The site on ubiquitin-related modifier 1 homolog from Strongyloides poses a mixed chemical problem. Its helices, strands and loops place oily and aromatic side chains beside amides and charges, so a binder must cover nonpolar surface while leaving polar groups with partners or access to water. The binder here is a nanobody. All structures and binding outcomes come from computation, and none has been measured.

Target sequence: MEVELQFGGGVEMIFNNQKSIKINLDNNKKWTVKDILEWLLENLMKDCETPEIFIVNGNVRPGILVLINDCDWEILDGVNTVINNNDVITFISTLHGG

Starting nanobody: QVQLVESGGGLVQTGDSLRLSCAASGRTLSNDEVGWFRQAPGKERELVAAIYPPLVDPYYADFAKGRFTISRDNAKNMLYLRMSSLKPEDTAVYYCAARRSKGFLTSEKTVDYWGQGTQVTVSS

A model of the two together, with the target as the first chain:
Amino acid sequence: MEVELQFGGGVEMIFNNQKSIKINLDNNKKWTVKDILEWLLENLMKDCETPEIFIVNGNVRPGILVLINDCDWEILDGVNTVINNNDVITFISTLHGG
Amino acid sequence: QVQLVESGGGLVQTGDSLRLSCAASGRTLSNDEVGWFRQAPGKERELVAAIYPPLVDPYYADFAKGRFTISRDNAKNMLYLRMSSLKPEDTAVYYCAARRSKGFLTSEKTVDYWGQGTQVTVSS
């Protein structure tokens, strides 16, 4: 299963300033956004010293917009939205710390 | 236990192409994060390109985009770097690198295994 992840508003700094990455996920399991956030923590963010700028308590940090195929995830099932092959998930930070 | 051995370096002219090879032994690299670093005289070692198994596309540093191609042959346990349109500023020792744990191969601190390096010198 291939999924495209897009990052903006500073989130891309965690991913070597890559604004778009495509990942391969195991087809033998159902993937929700929550599962993908956990996967990111365990794989691409393992060395991230400040993961809380993106992911907090199994969810995105407040002030991060989440789009699934350009649709705000709040119209769908939020963190429980099921992700399918060729879906595009966009994470954009809209807030500043501080 | 793991050995990485680079080859293919040498002296070339500006505009030339060169292919670096990295032979791995003691471990199959197919699930590892693998890549190439380089170190020019008086500079820190910097990431050139990497293959991250869960990602579809390789990573390239800005200076490498469009000129360098990283590839892997899992059957031969080999990693390659094809360099084209070489410039004098590409002169450096090039290192094969691998990380067995999940995460990005972003800096020399995240590397678990290094090769000995191969010198590439690009003359004007």
């Amino acid at each position: 299963m291939e999924v495209e992840l897009q990052f903006g508003g500073g989130v891309e700094m965690i991913f070597n300033n890559q604004k778009s990455i495509k990942i391969n996920l195991d087809n033998n399991k159902k993937w929700t956004v929550k599962d993908i956030l956990e996967w990111l923590l365990e794989n691409l963010m393992k060395d991230c010293e400040t993961p809380e700028i993106f992911i907090v308590n199994g969810n995105v940090r407040p002030g991060i917009l989440v789009l699934i195929n350009d649709c705000d995830w709040e119209i769908l099932d939020g963190v429980n939205t099921v992700i399918n092959n060729n879906d595009v998930i966009t994470f954009i930070s809209t807030l500043h710390g501080g | 236990q793991v050995q990485l051995v680079e080859s293919g370096g040498g002296l070339v002219q500006t505009g030339d192409s060169l292919r670096l090879s990295c032979a791995a032994s003691g471990r199959t690299l197919s699930n590892d994060e693998v890549g190439w670093f380089r170190q020019a005289p008086g500079k820190e070692r910097e990431l050139v390109a990497a293959i991250y198994p869960p990602l579809v596309d390789p990573y390239y540093a800005d200076f490498a985009k469009g000129r360098f191609t990283i590839s892997r042959d899992n059957a031969k346990n080999m990693l390659y770097l094809r360099m084209s349109s070489l410039k004098p500023e590409d002169t450096a020792v090039y290192y094969c690198a691998a990380r067995r744990s999940k995460g990005f191969l972003t800096s020399e601190k995240t590397v678990d295994y290094w090769g000995q390096g191969t010198q590439v010198t690009v003359s004007s």

Numbering runs sequentially along each chain rather than by an antibody scheme. The starting design, our first lead, reaches the target through two of its binding loops, CDR2 and CDR3. Each round modifies the current lead, which is replaced only when a variant improves on it.

## Round 1: Both binding loops

Pro54→Leu/Val56→Gly/Phe104→Leu/Thr110→Pro is expected to reduce affinity greatly. In the lead, binder Pro54 rests on target Trp39, Val56 lies along a target strand, and Phe104 covers target Phe15 and Leu44. The variant cannot be placed reliably, and no single substitution can be blamed.

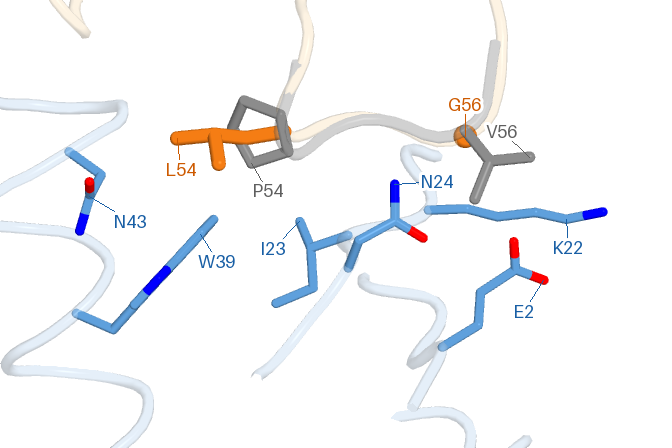
Pro54→Leu/Val56→Gly near target Lys22, Asn24 and Trp39, with old side chains gray, new ones orange and target residues blue. Dashes in these pictures mark polar contacts in a single prediction; the discussion ignores those that don't recur across predictions.

## Round 2: Position 57

Asp57→Thr alone is expected to reduce affinity sharply, and leaves no dependable pose. Binder Asp57 only grazes target Lys22, so its contacts do not explain so large a loss.

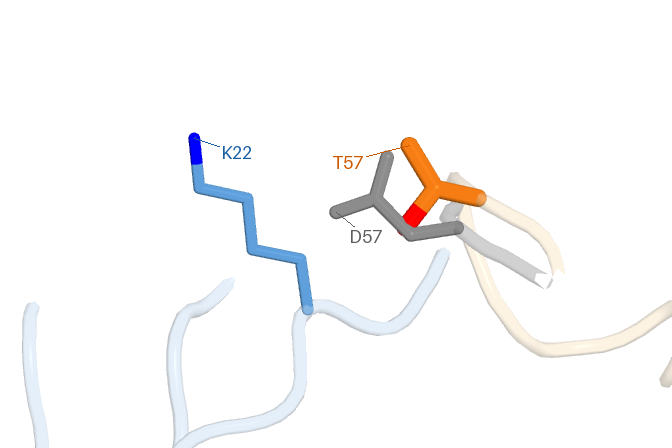
Asp57→Thr beside target Lys22.

## Round 3: Three loops together

A large reduction in affinity is expected from Glu33→Asn/Pro54→Gly/Val56→Gly/Phe104→Leu. Binder Glu33, in CDR1, has no steady contact, but the glycines remove side chains that lean on target Trp39, Glu2, Lys22 and Ile23. They may also loosen CDR2, though the variant's pose is too uncertain to tell.

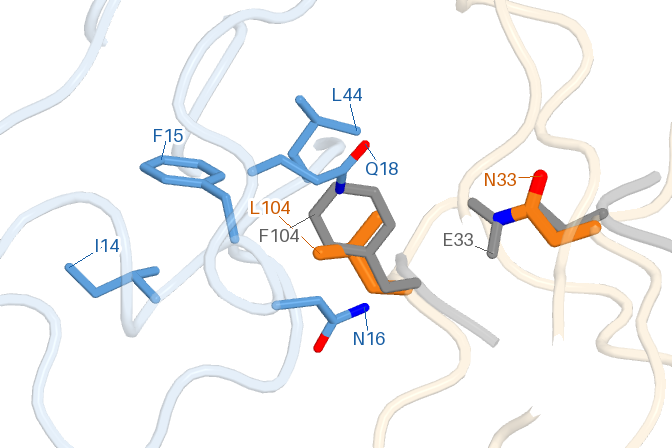
Phe104→Leu/Glu33→Asn, shown with target Phe15 and Leu44.

## Round 4: Position 56

By itself, Val56→Gly is expected to reduce affinity severely. The valine packs against target Glu2, Lys22 and Ile23 while its backbone hydrogen-bonds to that of Lys22. With glycine, no convincing complex forms in the model. Valine branches close to the backbone and favors an extended chain, so it probably supplies shape as well as packing. This substitution could suffice to explain rounds 1 and 3.

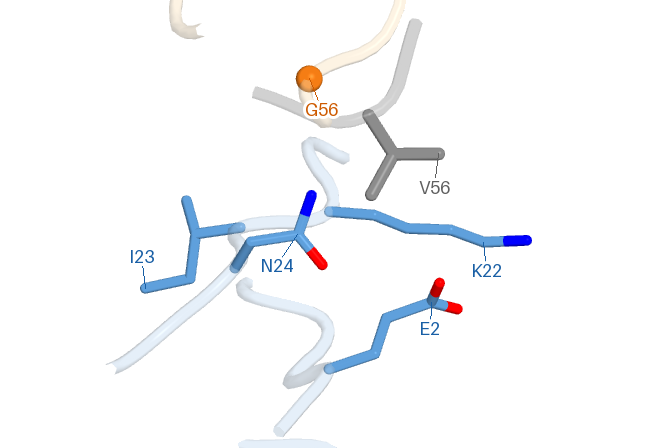
Val56→Gly overlaid on the lead's pose, beside target Glu2, Lys22 and Ile23.

## Round 5: Three CDR2 neighbors

Pro54→Ser/Leu55→Gly/Val56→Ile is expected to lower affinity greatly, with no trustworthy pose. Isoleucine preserves valine's branching, but glycine removes the binder leucine that touches target Ile21 and Leu44, and serine offers target Trp39 little nonpolar surface. Lost hydrophobic packing is a plausible shared cause.

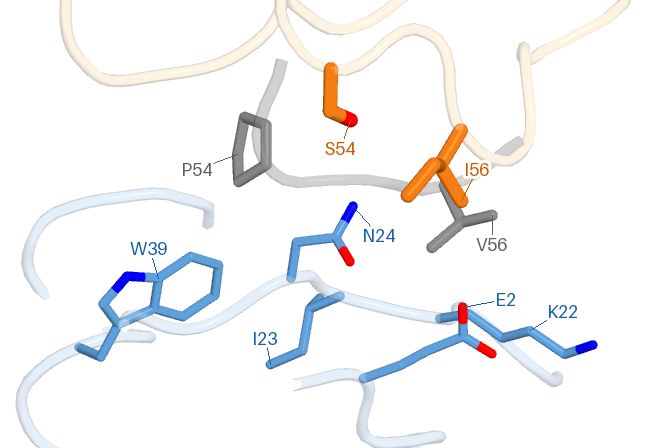
Val56→Ile/Pro54→Ser overlaid on the lead's pose, near target Lys22 and Trp39.

## Round 6: Two charges and a glycine

With Asp57→Tyr/Lys102→Ala/Gly103→Gln, affinity is expected to fall steeply. Alanine cannot reproduce the lysine side chain's hydrogen bonding, which in the lead engages target Asn43. Glutamine adds bulk where binder Gly103 skims target Asn43, Lys46 and Asp47. Either could matter, but the variant's placement is unresolved.

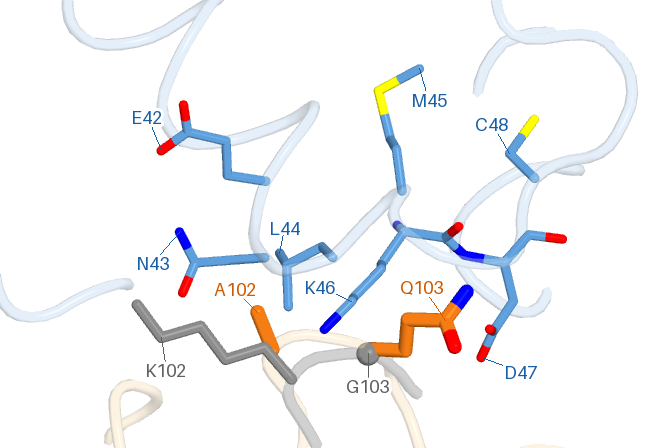
Gly103→Gln/Lys102→Ala overlaid on the lead's pose, near target Asn43, Lys46 and Asp47.

## Round 7: The periphery

Glu33→Asn/Tyr52→Asn/Thr110→His is expected to enhance affinity, and becomes the current lead. Binder His110 packs against target Asp47, which threonine only brushed, while binder Tyr59 loses its packing on target Gln18. Positions 33 and 52 have no steady target contact before or after. The histidine is the visible gain, but the others could help indirectly through loop shape.

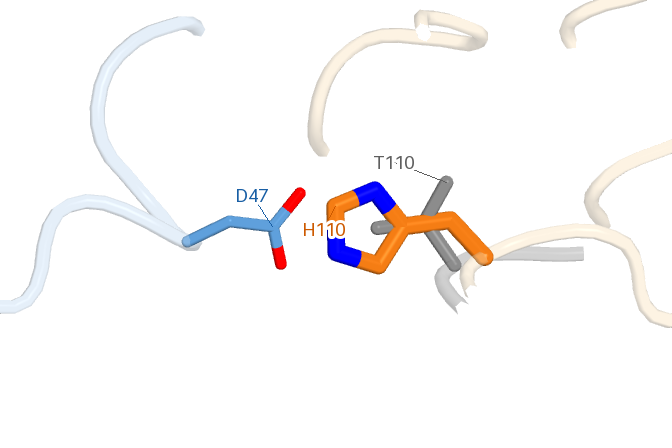
Thr110→His beside target Asp47.

## Round 8: Positions 54, 57 and 110

Reduced affinity is expected for Pro54→Gly/Asp57→Leu/His110→Asn. Binder Gly54 keeps the backbone hydrogen bond to target Asn24 but loses the packing on Trp39. Binder Leu57 has no steady contact, and Asn110 trades packing on target Asp47 for a hydrogen bond. Uncovering the tryptophan may be part of the cost.

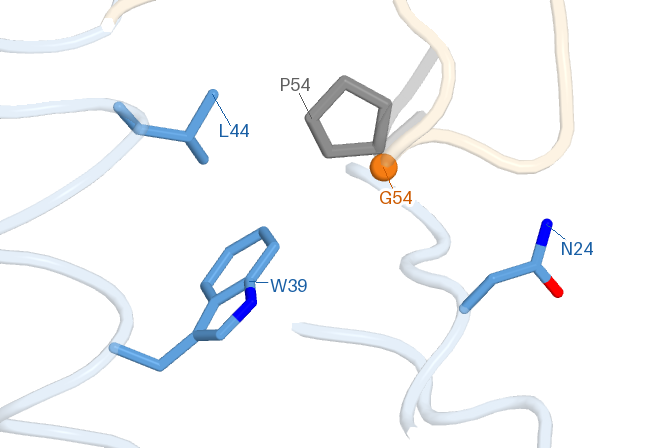
Pro54→Gly near target Asn24, Trp39 and Leu44.

## Round 9: Packing and charge

Leu55→Gly/Val56→Thr/Arg99→Leu/Gly103→Asp is expected to reduce affinity heavily, and yields no credible pose. It removes the binder's Leu55 side chain and the arginine that forms a salt bridge with target Asp47. It also puts an acid at binder position 103, whose backbone hydrogen-bonds to that of target Asn43 in this lead.

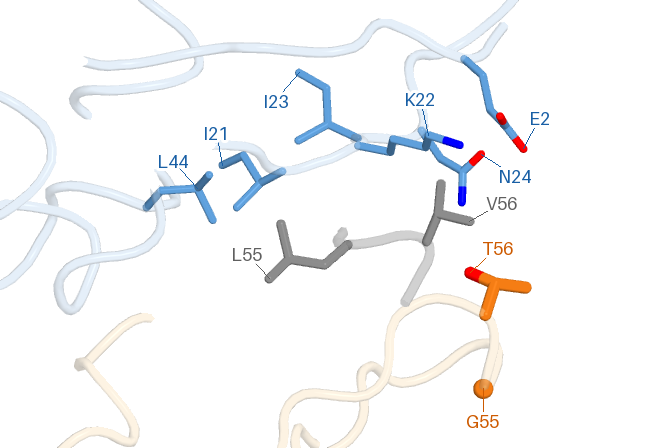
Val56→Thr/Leu55→Gly overlaid on the lead's pose, near target Ile21, Lys22 and Leu44.

## Round 10: Charged side chains

Affinity is expected to drop far below the lead's with Pro54→Arg/Tyr59→Glu/Lys102→Arg. A long, charged arginine may suit the spot beside target Trp39 less well than compact proline. However, binder Tyr59 also grazes target Asn16 and Gln18, and Lys102 packs against target Asn43. Without a reliable pose, the cause stays open.

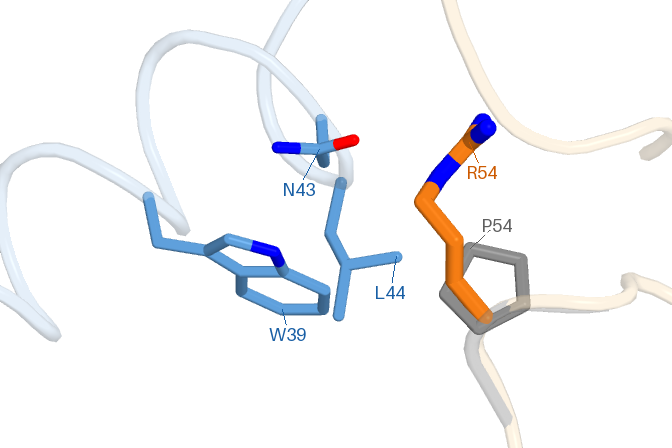
Pro54→Arg overlaid on the lead's pose, near target Trp39, Asn43 and Leu44.

## Round 11: Larger rings

Pro53→Gly/Leu55→Phe/Arg99→Lys/Phe104→Trp is expected to reduce affinity drastically, and the model settles on no clear arrangement. Binder Leu55 and Phe104 both touch target Leu44, so enlarging both may crowd that patch. Lysine also has less reach toward target Asp47 than arginine, and losing binder Pro53 may relax CDR2.

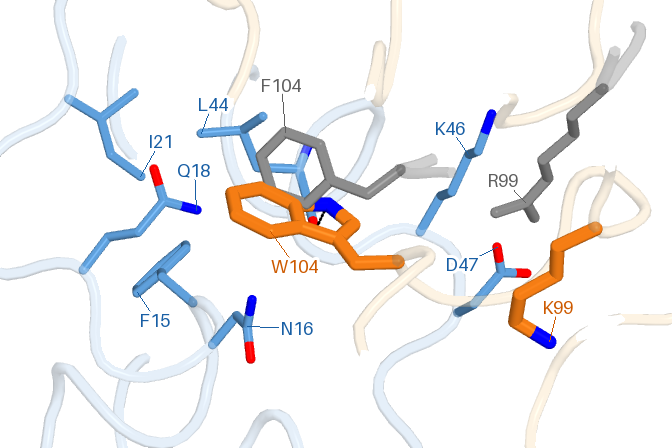
Phe104→Trp/Arg99→Lys near target Phe15, Leu44 and Asp47.

## Round 12: Two valines and CDR3

Enhanced affinity is expected from Asn52→Val/Pro54→Val/Arg100→Glu/His110→Thr, and all four carry forward. Binder Val54 keeps both the backbone bond to target Asn24 and the packing on Trp39, while Val52 lightly touches target Leu44. Binder Glu100 has no steady contact. Elsewhere, binder Lys102 regains its hydrogen bond to target Asn43, and Val56 stops packing on target Ile23.

Restoring Thr110 gives up the histidine's packing on target Asp47, so that contact appears dispensable. The gain belongs to the combination.

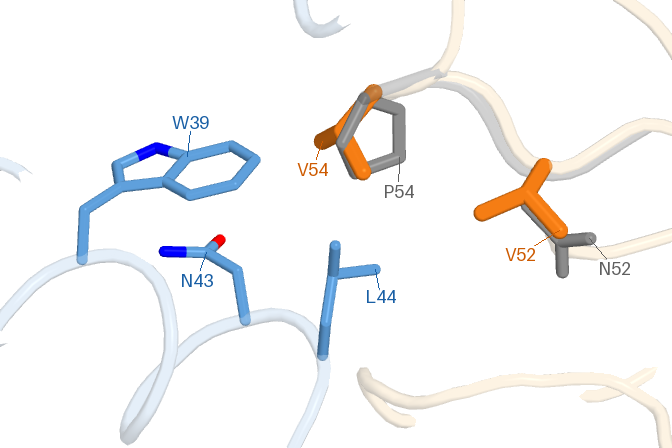
Pro54→Val/Asn52→Val near target Trp39, Asn43 and Leu44.

## Round 13: Position 103

Gly103→Glu is expected to reduce affinity greatly. In place of glycine's backbone bond to target Asn43, glutamate packs along target Leu44 through Asp47 and hydrogen-bonds to the backbones of Met45, Lys46 and Asp47. Yet its negative charge sits near that of Asp47, and binder Leu55 loses its packing on target Leu44. Repulsion and displacement probably outweigh the added contacts.

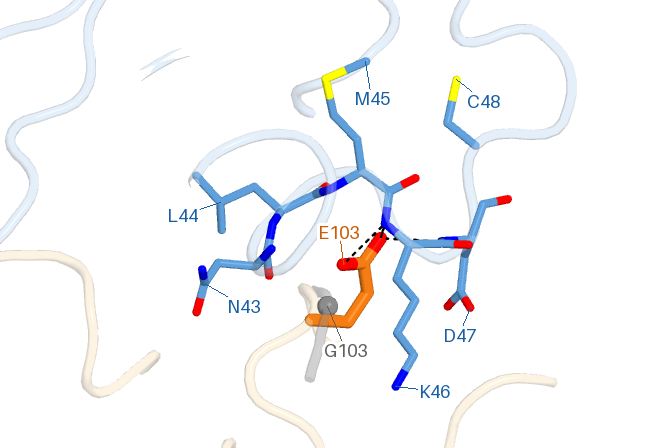
Gly103→Glu beside target Asn43 through Cys48.

## Round 14: Position 52

Val52→Ile is expected to leave affinity about unchanged, so valine stays. Valine only grazes target Leu44 and isoleucine makes no steady contact, consistent with a position at the margin of the interface.

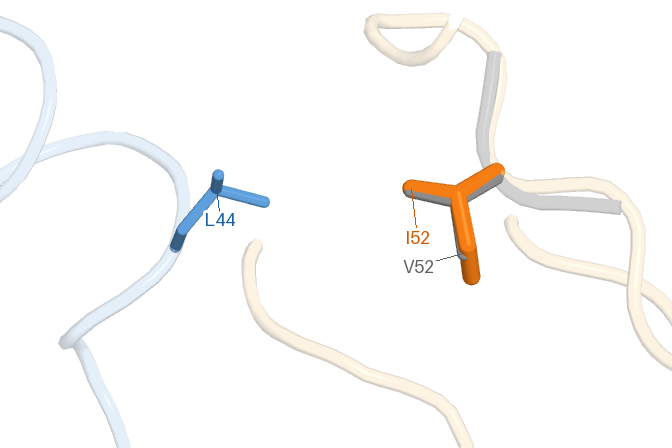
Val52→Ile near target Leu44.

## Round 15: CDR2 and position 103

For Val54→Leu/Val56→Gly/Asp57→Leu/Gly103→Thr, a severe reduction in affinity is expected, with no dependable pose. The variant repeats the glycine substitution of round 4, removing the side chain that meets target Glu2 and Lys22. Threonine may also disturb the close backbone approach to target Asn43.

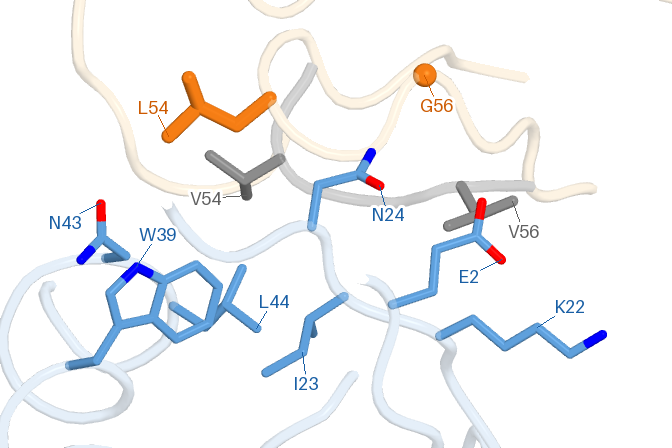
Val54→Leu/Val56→Gly overlaid on the lead's pose, near target Glu2, Lys22 and Trp39.

## Round 16: Position 55 and two basic residues

Leu55→Ile/Arg99→Tyr/Lys102→Asp is expected to reduce affinity sharply. Binder Ile55 still packs on target Ile21 and Leu44, which points suspicion toward CDR3. There, Tyr99 replaces the salt bridge to target Asp47 with a hydrogen bond, Asp102 retains only a glancing contact with target Asn43, and Gly103 loses its backbone bond. Removing positive charge near the target's acids likely contributes.

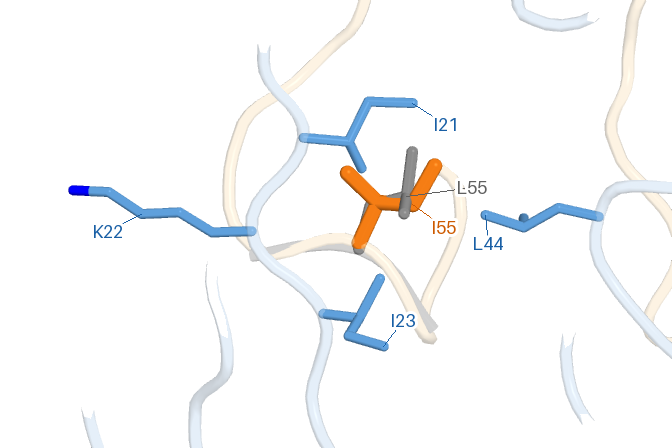
Leu55→Ile near target Ile21, Ile23 and Leu44.

## Round 17: Position 104

On its own, Phe104→Leu is expected to enhance affinity, giving a new lead. Leucine covers target Phe15 and Leu44 as phenylalanine did. Binder Leu55 shifts from target Ile21 to Ile23, and binder Lys102 exchanges its hydrogen bond to target Asn43 for packing on Glu42. The smaller side chain may let both loops settle more comfortably. In rounds 1 and 3, Val56→Gly could have masked any benefit from this substitution.

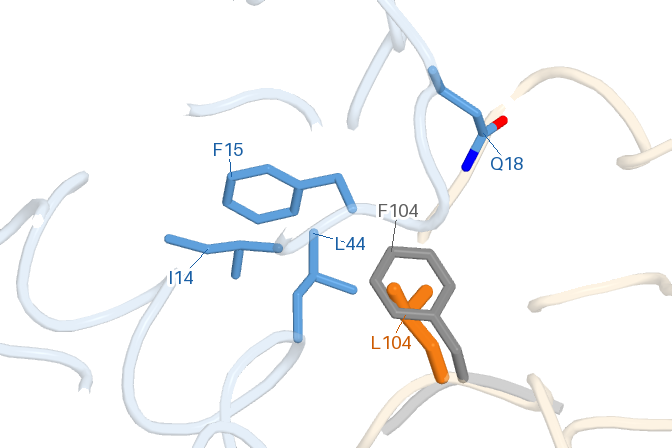
Phe104→Leu near target Phe15 and Leu44.

## Round 18: Size and polarity

A large loss of affinity is expected with Leu55→Ala/Tyr59→Ser/Leu104→Asn/Thr106→Ile. Binder Ala55 hardly reaches the target strand, and Ser59 keeps target Gln18 but loses Asn16, to which binder Ile106 makes a backbone hydrogen bond. Binder Asn104 leaves the nonpolar patch for target Lys46 and Asp47. Although binder Leu105 moves onto target Phe15 and Leu44, binder Lys102 loses its salt bridge to target Glu42 and its packing on Glu42 and Asn43. The loop seems to rearrange at a cost.

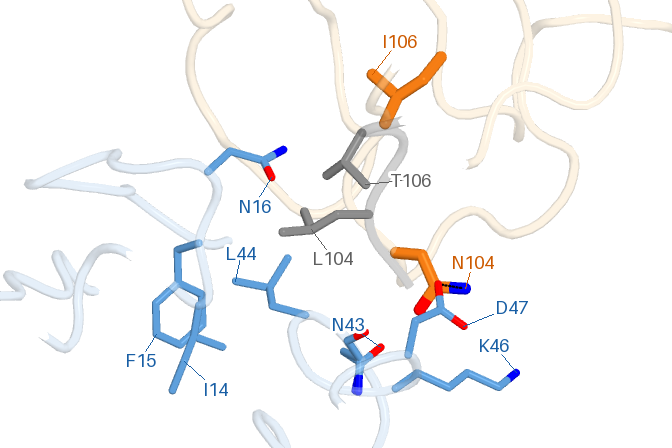
Leu104→Asn/Thr106→Ile near target Phe15, Asn16, Leu44 and Asp47.

## What this target wants

The round 17 design is the best overall, with predicted affinity far above that of the start. It carries Glu33→Asn/Tyr52→Val/Pro54→Val/Arg100→Glu/Phe104→Leu.

Final nanobody: QVQLVESGGGLVQTGDSLRLSCAASGRTLSNDNVGWFRQAPGKERELVAAIVPVLVDPYYADFAKGRFTISRDNAKNMLYLRMSSLKPEDTAVYYCAARESKGLLTSEKTVDYWGQGTQVTVSS

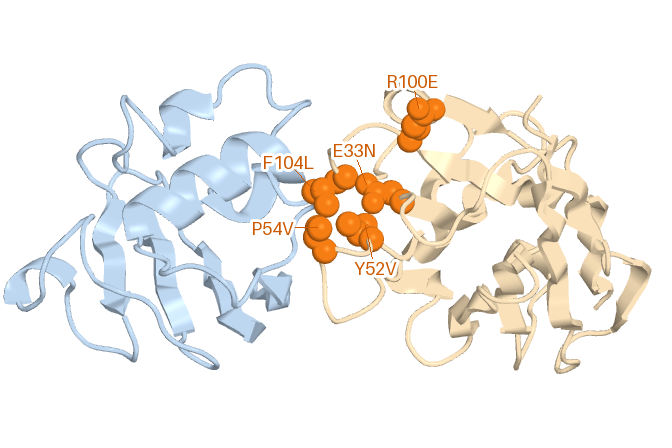
The final complex, with the target pale blue, the binder pale orange and side chains that differ from the start as orange spheres.

In CDR2, the predictions favor backbone pairing with target Lys22 and Asn24, supported by compact nonpolar side chains. That means valine or proline at binder position 54 against target Trp39, leucine at 55 against target Ile23 and Leu44, and valine at 56 against target Glu2 and Lys22.

In CDR3, they favor leucine over phenylalanine at 104, covering target Phe15 and Leu44, with positive charges nearby: Arg99 for target Asp47 and Lys102 for target Glu42. Glycine at 103 suits the backbone approach to target Asn43. At the rim, binder Tyr59 and Thr106 rest against target Asn16.

The predictions argue most directly against glycine at binder position 56, glutamate at 103 and, for unclear reasons, threonine at 57. Evidence from combined substitutions also discourages shrinking Leu55, making position 104 polar, enlarging both of those residues, or removing the positive charges at 99 and 102.